# A Minibinder Against the DNA Replication Factor Cdt1

The target is the DNA replication factor Cdt1 from Gigasporaceae, possibly a single domain of it.

Target sequence: MLCIKHSINLCFKVRAKGQKTIEEAFQEMANASAKKRQRTMLNRLLDMTDSISFMYMSSNKNVMYLGEVIATLKESLNIPISQNEIVEHLEHLSKIAPDWCTISYSLDQKKLMKINHSFPVKNVLALIEIELVRTAPKSAGQSQPPQ

Starting minibinder: MESREEIREEIEELKIIYHALIRIYRRLQEIEEKLGEEEEEEGEEIEEIEEKLKRIGRFILRRIKKLKQKLA

Here is the predicted structure of the unmutated complex.
């Protein structure tokens, strides 16, 4: 019988009800890991944005094959990053800053990356910083009680 | 004759220089954006430096590519 916990046992039921299930704990760990991976990507994108901007400006291009961009970044970045990670990061960048960077298909079914030089790079960096704030752990900012 | 380790060291040094160039180029663009019409000569000097940085950047990338081919 679910003894309705309005009585003397309410204190114990409140503690038991606040206890996480094993499944909820696994979900929270998965969510935290995903947010950590996203923060890692966003921090990399801050550096990659400047490299991409310089790459396009120094070649006098506004469009390049995505494969060319990936190869140049792979050759020049100071961080250990796989080719697949670079692809994932560039695709995410195009979603964060669609007014600066777009990825599309060419007629030969290869991906192209276009840069809009009229959109300020500082605004791209600001958009990335906004996403960093959104992925920051809220418990870290809210876990400190007022002193 | 350069060893493979010496080649890897040169690649890492070139990457450091390349990223320093990117930072300098970025700073020059920010300065150029703040210049007014009465500062036209300074703007032209900055643009000349930017063109040199772009040429050096292209050279560095070509050199890194050639060095990586030696490691293959």
């Amino acid at each position: 019988m679910l003894c309705i916990k309005h009585s003397i046992n309410l204190c114990f039921k409140v503690r038991a009800k606040g206890q996480k299930t094993i499944e909820e704990a696994f979900q929270e760990m998965a969510n935290a890991s995903a947010k950590k991976r996203q923060r890692t990507m966003l921090n990399r994108l801050l550096d990659m944005t400047d490299s991409i901007s310089f790459m396009y400006m120094s070649s006098n291009k506004n469009v390049m094959y995505l494969g060319e961009v990936i190869a140049t970044l792979k050759e020049s970045l100071n961080i250990p990053i796989s080719q697949n990670e670079i692809v994932e990061h560039l695709e995410h960048l195009s979603k964060i800053a669609p007014d600066w960077c777009t990825i599309s298909y060419s007629l030969d079914q290869k991906k192209l990356m276009k840069i809009n030089h009229s959109f300020p790079v500082k605004n791209v960096l600001a958009l990335i910083e906004i996403e960093l704030v959104r992925t920051a752990p809220k418990s870290a900012g809210q876990s400190q009680p007022p002193q | 004759m350069e060893s493979r380790e010496e080649i890897r060291e040169e690649i890492e040094e070139l990457k450091i220089i390349y990223h320093a160039l990117i930072r300098i180029y970025r700073r020059l663009q920010e300065i150029e954006e703040k210049l007014g019409e009465e500062e036209e000569e300074e703007g032209e000097e900055i643009e000349e430096i930017e063109e040199k940085l772009k040429r050096i950047g292209r050279f560095i990338l070509r050199r890194i590519k050639k060095l990586k081919q030696k490691l293959a």

Every structure and every binding outcome below was computed by structure prediction; none was measured.

## The second helix beside Thr72 and Glu75

The first candidate carried Lys65→Arg on the binder's second helix, with the starting design as the template. The effect of this mutation on predicted binding, judged against that template, was an improvement. Lys65 had made only marginal contact with the target's Glu75. Arg65 lay against Glu75, formed a salt bridge with it and added a hydrogen bond to the target's Thr72. Arginine's positive charge and several hydrogen-bonding groups probably suit this acidic and polar pair. The mutation was carried forward, and Arg65 became part of the template.

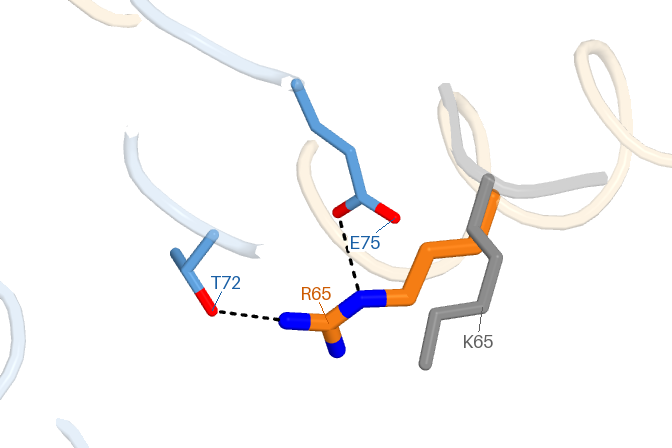
Close-up of Lys65→Arg with the target's Thr72 and Glu75; the old side chain is gray, the new one orange and the target's residues blue. The close-ups each come from a single predicted structure, whose polar contacts are dashed; the description keeps to bonds found in a majority of the models.

## The first helix over Phe54

The next candidate carried Tyr25→Ile on the binder's first helix. The mutation made predicted binding much weaker, and the template was kept. Tyr25 had rested against the target's Phe54, and Ile25 still did. Elsewhere, Ile22 lost its contact with Ser51 and Lys54 its contact with Ser58, while Lys15 and Arg26 gained contacts with the target. The likeliest reason for the loss is that isoleucine has no aromatic ring to set against Phe54.

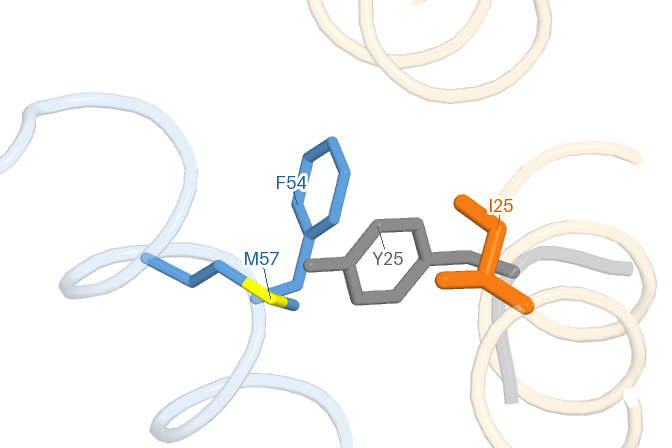
Close-up of Tyr25→Ile with the target's Phe54 and Met57.

Three mutations then came together: Tyr18→Phe + Tyr25→Phe + Lys54→Leu. Put simply, the combination was predicted to make the binder hold the target far less tightly, and it was not adopted. In the template, Tyr18 touched the target's Phe54 and Ser76, Tyr25 touched Phe54, and Lys54 on the second helix lay along Met57 and Ser58. The model gave no reliable placement for the three replacements, so the loss cannot be assigned to any one of them.

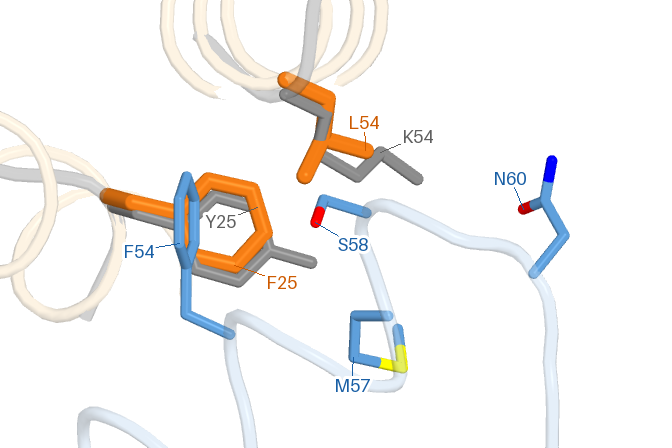
Close-up of Lys54→Leu and Tyr25→Phe, laid onto the earlier design's pose, with the target's Phe54, Met57, Ser58 and Asn60.

Ile22→Val was tried alone, one helical turn before Tyr25. The reading here is a probable loss in predicted affinity, and Ile22 stayed in the template. Ile22 had touched the target's Asp50, Ser51 and Phe54; Val22 kept Asp50 and Phe54 but lost Ser51. Valine is slightly smaller, which may account for the missing contact, though whether that contact explains the outcome is uncertain.

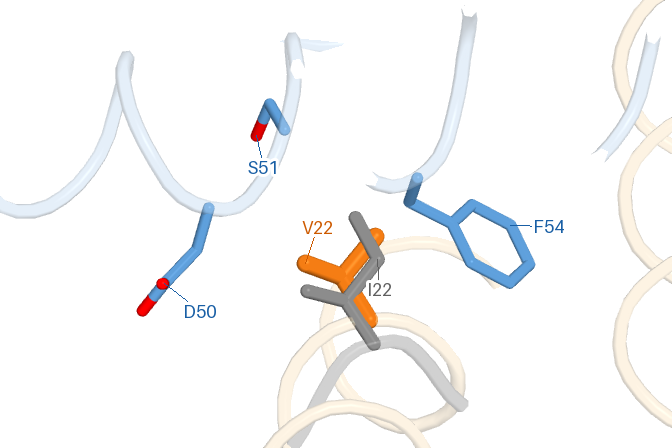
Close-up of Ile22→Val with the target's Asp50, Ser51 and Phe54.

The following candidate combined Tyr18→Leu + Arg26→Phe + Leu61→Asn. Together these seemed to diminish predicted affinity severely, and the template was unchanged. Tyr18 had been in contact with Phe54 and Ser76, Arg26 had touched Val121 and formed a salt bridge with Asp50, and Leu61 on the second helix had covered Thr72. No trustworthy pose was obtained for the variant. Phenylalanine cannot supply the charge that Arg26 offered Asp50, which may have contributed, but the three effects were not separated.

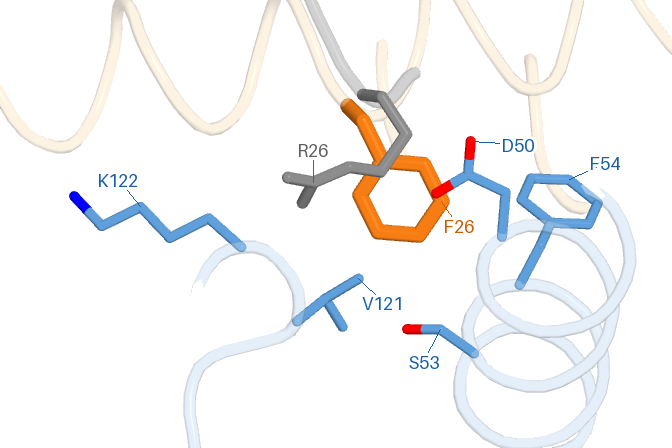
Close-up of Arg26→Phe with the target's Asp50, Ser53, Phe54, Val121 and Lys122.

## The loop from Ser76 to Asn78

Lys15→Trp + Gln29→Trp placed two large aromatic side chains on the first helix. The effect on predicted binding, judged against the template, was a large reduction, and neither was kept. Lys15 had lain against the target's Ser76, while Gln29 had only grazed Met57. The model did not place either tryptophan dependably. Their bulk may have been hard to accommodate, but the pair does not show which position mattered more.

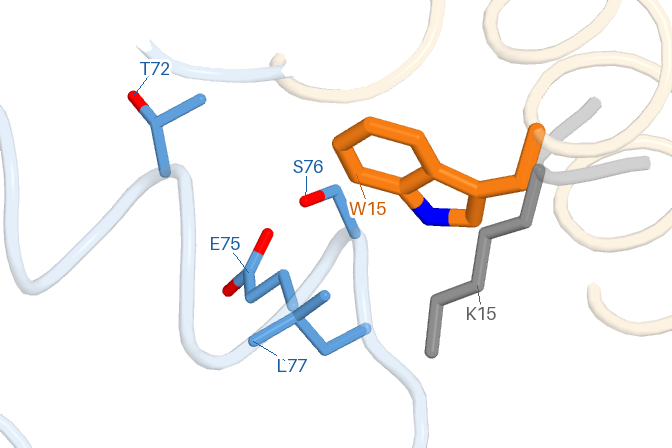
Close-up of Lys15→Trp with the target's Thr72, Glu75, Ser76 and Leu77.

Lys15→Ala + Glu33→Pro came next. The pair made predicted binding much weaker, so the template stood. Ala15 kept only slight contact with Ser76 and Asn78, and Pro33 lost the marginal contact Glu33 had made with Lys122. His19 also lost Leu77, Lys54 lost Met57 and Arg58 lost Ser58, despite new contacts from Tyr25, Leu61 and Lys68. Proline commonly disrupts helices, a plausible cause here, although the alanine may have contributed too.

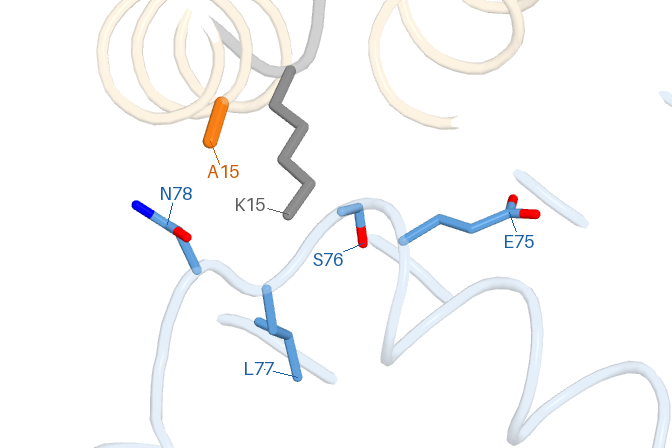
Close-up of Lys15→Ala with the target's Glu75, Ser76, Leu77 and Asn78.

Another candidate joined Lys15→Asp + Ile22→Phe + Tyr25→Phe, all on the first helix. Put simply, it was predicted to grip the target far less tightly, and nothing was carried forward. The template residues had touched Ser76 (Lys15), Asp50, Ser51 and Phe54 (Ile22), and Phe54 (Tyr25). The replacements had no dependable pose. Asp15 would bring a negative charge close to the target's Glu75, a possible source of repulsion, but the other two mutations confound the result.

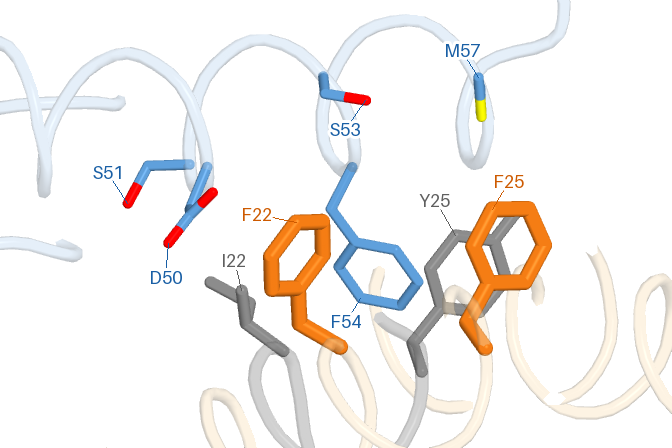
Close-up of Ile22→Phe and Tyr25→Phe with the target's Asp50, Ser51, Ser53, Phe54 and Met57.

## Phe54 and Met57, and the binder's free end

Tyr25→Phe was now tested alone. The reading is a probable gain in predicted affinity, and Phe25 entered the template. Tyr25 had rested against Phe54; Phe25 kept that contact and added Met57. The new side chain retains the aromatic ring but drops the polar hydroxyl, which probably suits two nonpolar neighbours. The result also makes this mutation an unlikely sole cause of the losses in the two earlier combinations that contained it.

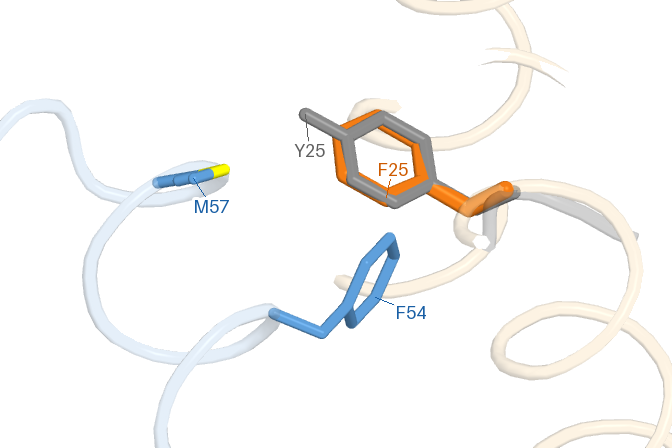
Close-up of Tyr25→Phe with the target's Phe54 and Met57.

Ser3→Thr altered the loop at the start of the binder. It seemed to leave predicted affinity intact, and Ser3 was retained. Neither serine nor threonine made steady contact with the target. The two are also chemically similar, so a neutral outcome is unsurprising.

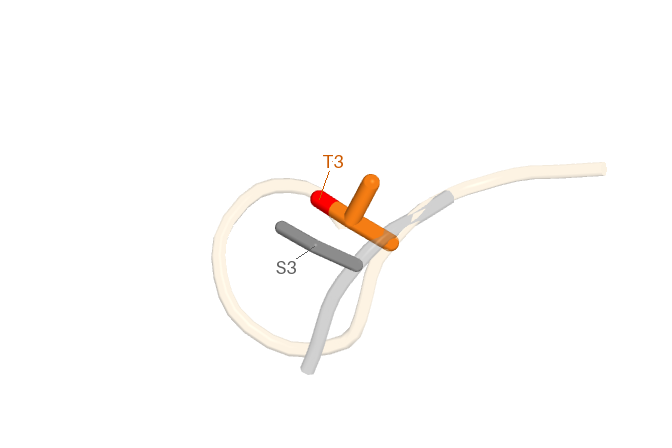
Close-up of Ser3→Thr, with no target residue close enough to be drawn.

## Charged contacts and the first helix's nonpolar face

Lys15→Phe + Arg58→His + Arg65→Asn changed one position on the first helix and two on the second. The effect on predicted binding, relative to the template, was a large reduction; all three were dropped. Lys15 had touched Ser76 and Asn78, Arg58 had formed a hydrogen bond to the backbone of Ser58, and Arg65 had bonded to Thr72 and paired with Glu75. The variant had no reliable pose. Asparagine cannot replace Arg65's positive charge, a likely contributor, but not one that was isolated.

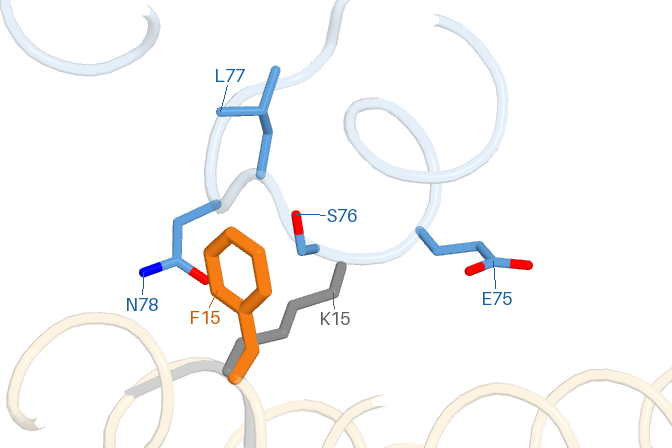
Close-up of Lys15→Phe, laid onto the earlier design's pose, with the target's Glu75, Ser76, Leu77 and Asn78.

Lys15→Arg + Phe25→Glu + Arg26→Asn followed. This set made predicted binding much weaker, and the template did not change. It replaced Lys15 beside Ser76 and Asn78, Phe25 against Phe54 and Met57, and Arg26, which touched Val121 and was paired with Asp50. None of the new side chains was placed with confidence. A charged glutamate is poorly suited to the nonpolar surroundings of Phe25, though the loss of Arg26's charge may matter as well.

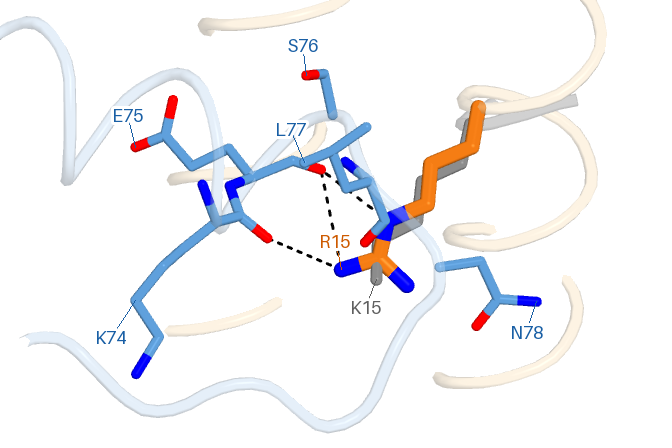
Close-up of Lys15→Arg with the target's Lys74, Glu75, Ser76, Leu77 and Asn78.

Leu21→Trp was a single mutation on the first helix. Put simply, the binder was predicted to hold the target far less tightly, and Leu21 was kept. Leucine had rested against Phe54, whereas Trp21 had no steady contact with the target at all. Tryptophan is nonpolar enough for such a neighbour, so its greater size is the likelier problem.

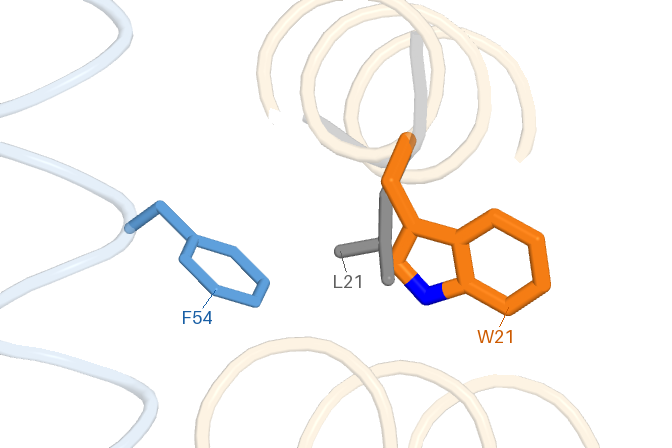
Close-up of Leu21→Trp with the target's Phe54.

## Ser76 to Asn78, and the aspartates at 47 and 50

Lys15→Gln was then examined alone. The reading is probably no real difference in predicted affinity, and Lys15 remained in the template. Gln15 kept its contacts with Ser76 and Asn78 and gained hydrogen bonds to the backbone of Glu75 and Leu77. Ile64 and Lys68 also gained contacts, but Arg58 lost its packing against Ser58 and Arg65 its hydrogen bond to Thr72. These gains and losses may have offset one another.

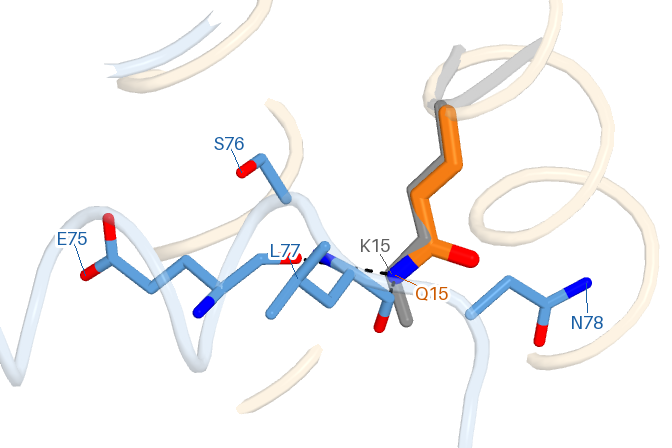
Close-up of Lys15→Gln with the target's Glu75, Ser76, Leu77 and Asn78.

His19→Leu + Ile22→Ala came as a pair on the first helix. Together they seemed to enhance predicted affinity, and both were carried forward. His19 had bonded to the backbone of Ser76 and touched Leu77; Leu19 instead lay against Asp47. Ala22 kept Ile22's contacts with Asp50 and Phe54 but not Ser51. Arg23 gained a salt bridge with Asp47 and contact with Asp50, an attraction of opposite charges that may explain the improvement. Which mutation was responsible remains unknown.

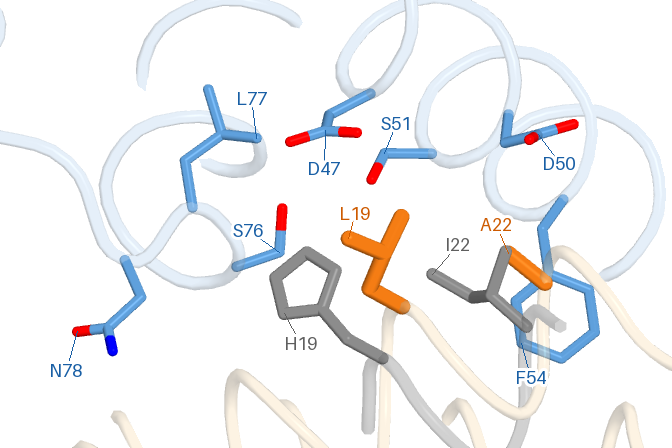
Close-up of Ile22→Ala and His19→Leu with the target's Asp47, Asp50, Ser51, Phe54, Ser76, Leu77 and Asn78.

## Phe54, Thr72 and Lys122

Tyr18→Arg was made on the updated template. Its effect on predicted binding was a reduction, and Tyr18 stayed. Arg18 still touched Phe54 and formed a hydrogen bond to Ser76, while the backbone of Glu12 gained one to Asn78. Leu53 on the second helix, however, lost its contact with Phe54. Replacing an aromatic ring with a charged chain probably suits Phe54 less well, even with the added hydrogen bonds.

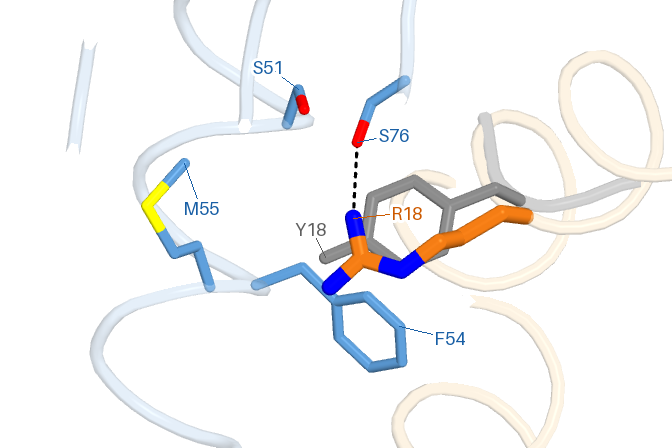
Close-up of Tyr18→Arg with the target's Ser51, Phe54, Met55 and Ser76.

Leu61→Ala shortened a nonpolar side chain on the second helix. It made predicted binding much weaker, and the leucine was retained. Leu61 had lain against Thr72; Ala61 had no steady contact. Lys15 shifted from Leu77 and Asn78 to a salt bridge and backbone hydrogen bond with Glu75, and Tyr18 gained a hydrogen bond to the backbone of Met55. These polar gains did not compensate, probably because alanine is too small to replace leucine's contact.

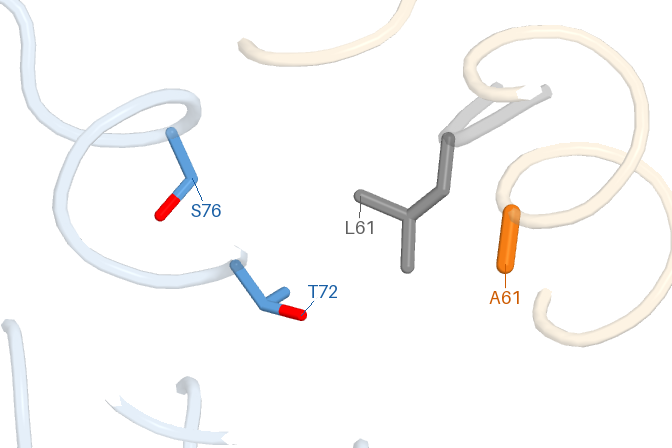
Close-up of Leu61→Ala with the target's Thr72 and Ser76.

Phe25→Trp + Glu30→Gln + Lys68→His formed another triple candidate. Put simply, it was predicted to hold the target far less tightly, and the template was kept. Trp25 still touched Phe54 and Met57, but Gln30 made only slight contact with Lys122, which Glu30 had covered. His68 lost Lys68's hydrogen bond to the backbone of Lys74, and Leu53 lost Phe54. Neutral glutamine removes a charge that complements Lys122, one possible factor among three.

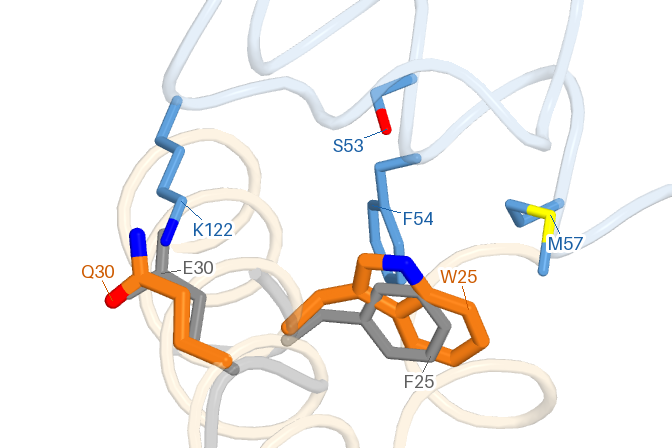
Close-up of Phe25→Trp and Glu30→Gln with the target's Ser53, Phe54, Met57 and Lys122.

## Asn78 and the start of the second helix

Glu12→Ala + Lys15→Gln + Gly43→Lys spanned both helices. The reading is a probable gain in predicted affinity, and all three mutations were adopted. Glu12 had lain against Asn78, which Ala12 hardly reached. Gln15 kept Lys15's contacts with Ser76, Leu77 and Asn78 and its hydrogen bond to the backbone of Leu77, and added one to the backbone of Glu75. Position 43 had no steady target contact before or after. The extra hydrogen bond may have helped, but Lys15→Gln had been neutral alone in an earlier template, so the source of the gain is unresolved.

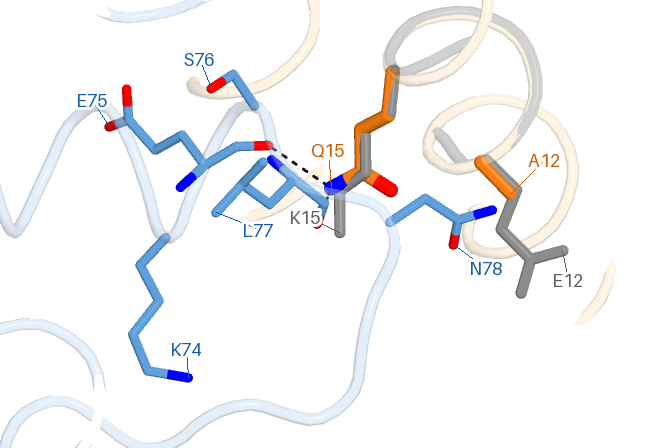
Close-up of Lys15→Gln and Glu12→Ala with the target's Lys74, Glu75, Ser76, Leu77 and Asn78.

This last candidate was the overall best, with predicted binding far better than that of the starting design. It combined Glu12→Ala, Lys15→Gln, His19→Leu, Ile22→Ala, Tyr25→Phe, Gly43→Lys and Lys65→Arg.

Final minibinder: MESREEIREEIAELQIIYLALARIFRRLQEIEEKLGEEEEEEKEEIEEIEEKLKRIGRFILRRIRKLKQKLA

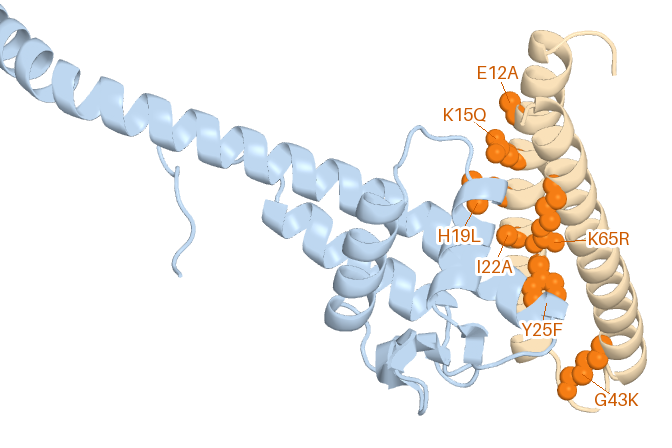
The whole final complex, with the target pale blue, the binder pale orange and the side chains that differ from the start shown as orange spheres.

## What this target wants from a binder

The predictions favor a nonpolar, partly aromatic surface on the first helix against the target's Phe54 and Met57. Phenylalanine is the best-supported choice at position 25: it improved on tyrosine alone, isoleucine lost badly, and glutamate and tryptophan appeared only in losing combinations. Tyrosine is favored at 18 and leucine at 21, where arginine and tryptophan, respectively, lost as single mutations. On the second helix, leucine at 61 is strongly favored beside Thr72.

Charge should be matched to the target. Arginine at 65 suits Glu75 and outperformed lysine. Arg26 pairs with Asp50, and Arg23 pairs with Asp47 and Asp50 in the final model. Replacements of Arg26 lost only in combinations, and Arg23 was never varied, so their individual value is less certain. The same caution applies to Glu30 beside Lys122 and to Arg58 and Lys68, which bond to the target's backbone.

At position 15, near Ser76 to Asn78, lysine and glutamine are both tolerated. Tryptophan, phenylalanine, alanine, aspartate and arginine all occurred in losing combinations, so none is condemned on its own. Positions 19 and 22 must be read together: leucine with alanine improved the prediction, yet valine alone at 22 was worse than isoleucine, so smaller is not simply better there.

The clearest things to avoid are removing the aromatic ring at 25, enlarging Leu21 and shortening Leu61. Proline within the first helix is also a poor prospect, though it was tested only alongside another mutation. Changes away from the target, as at position 3, may do little.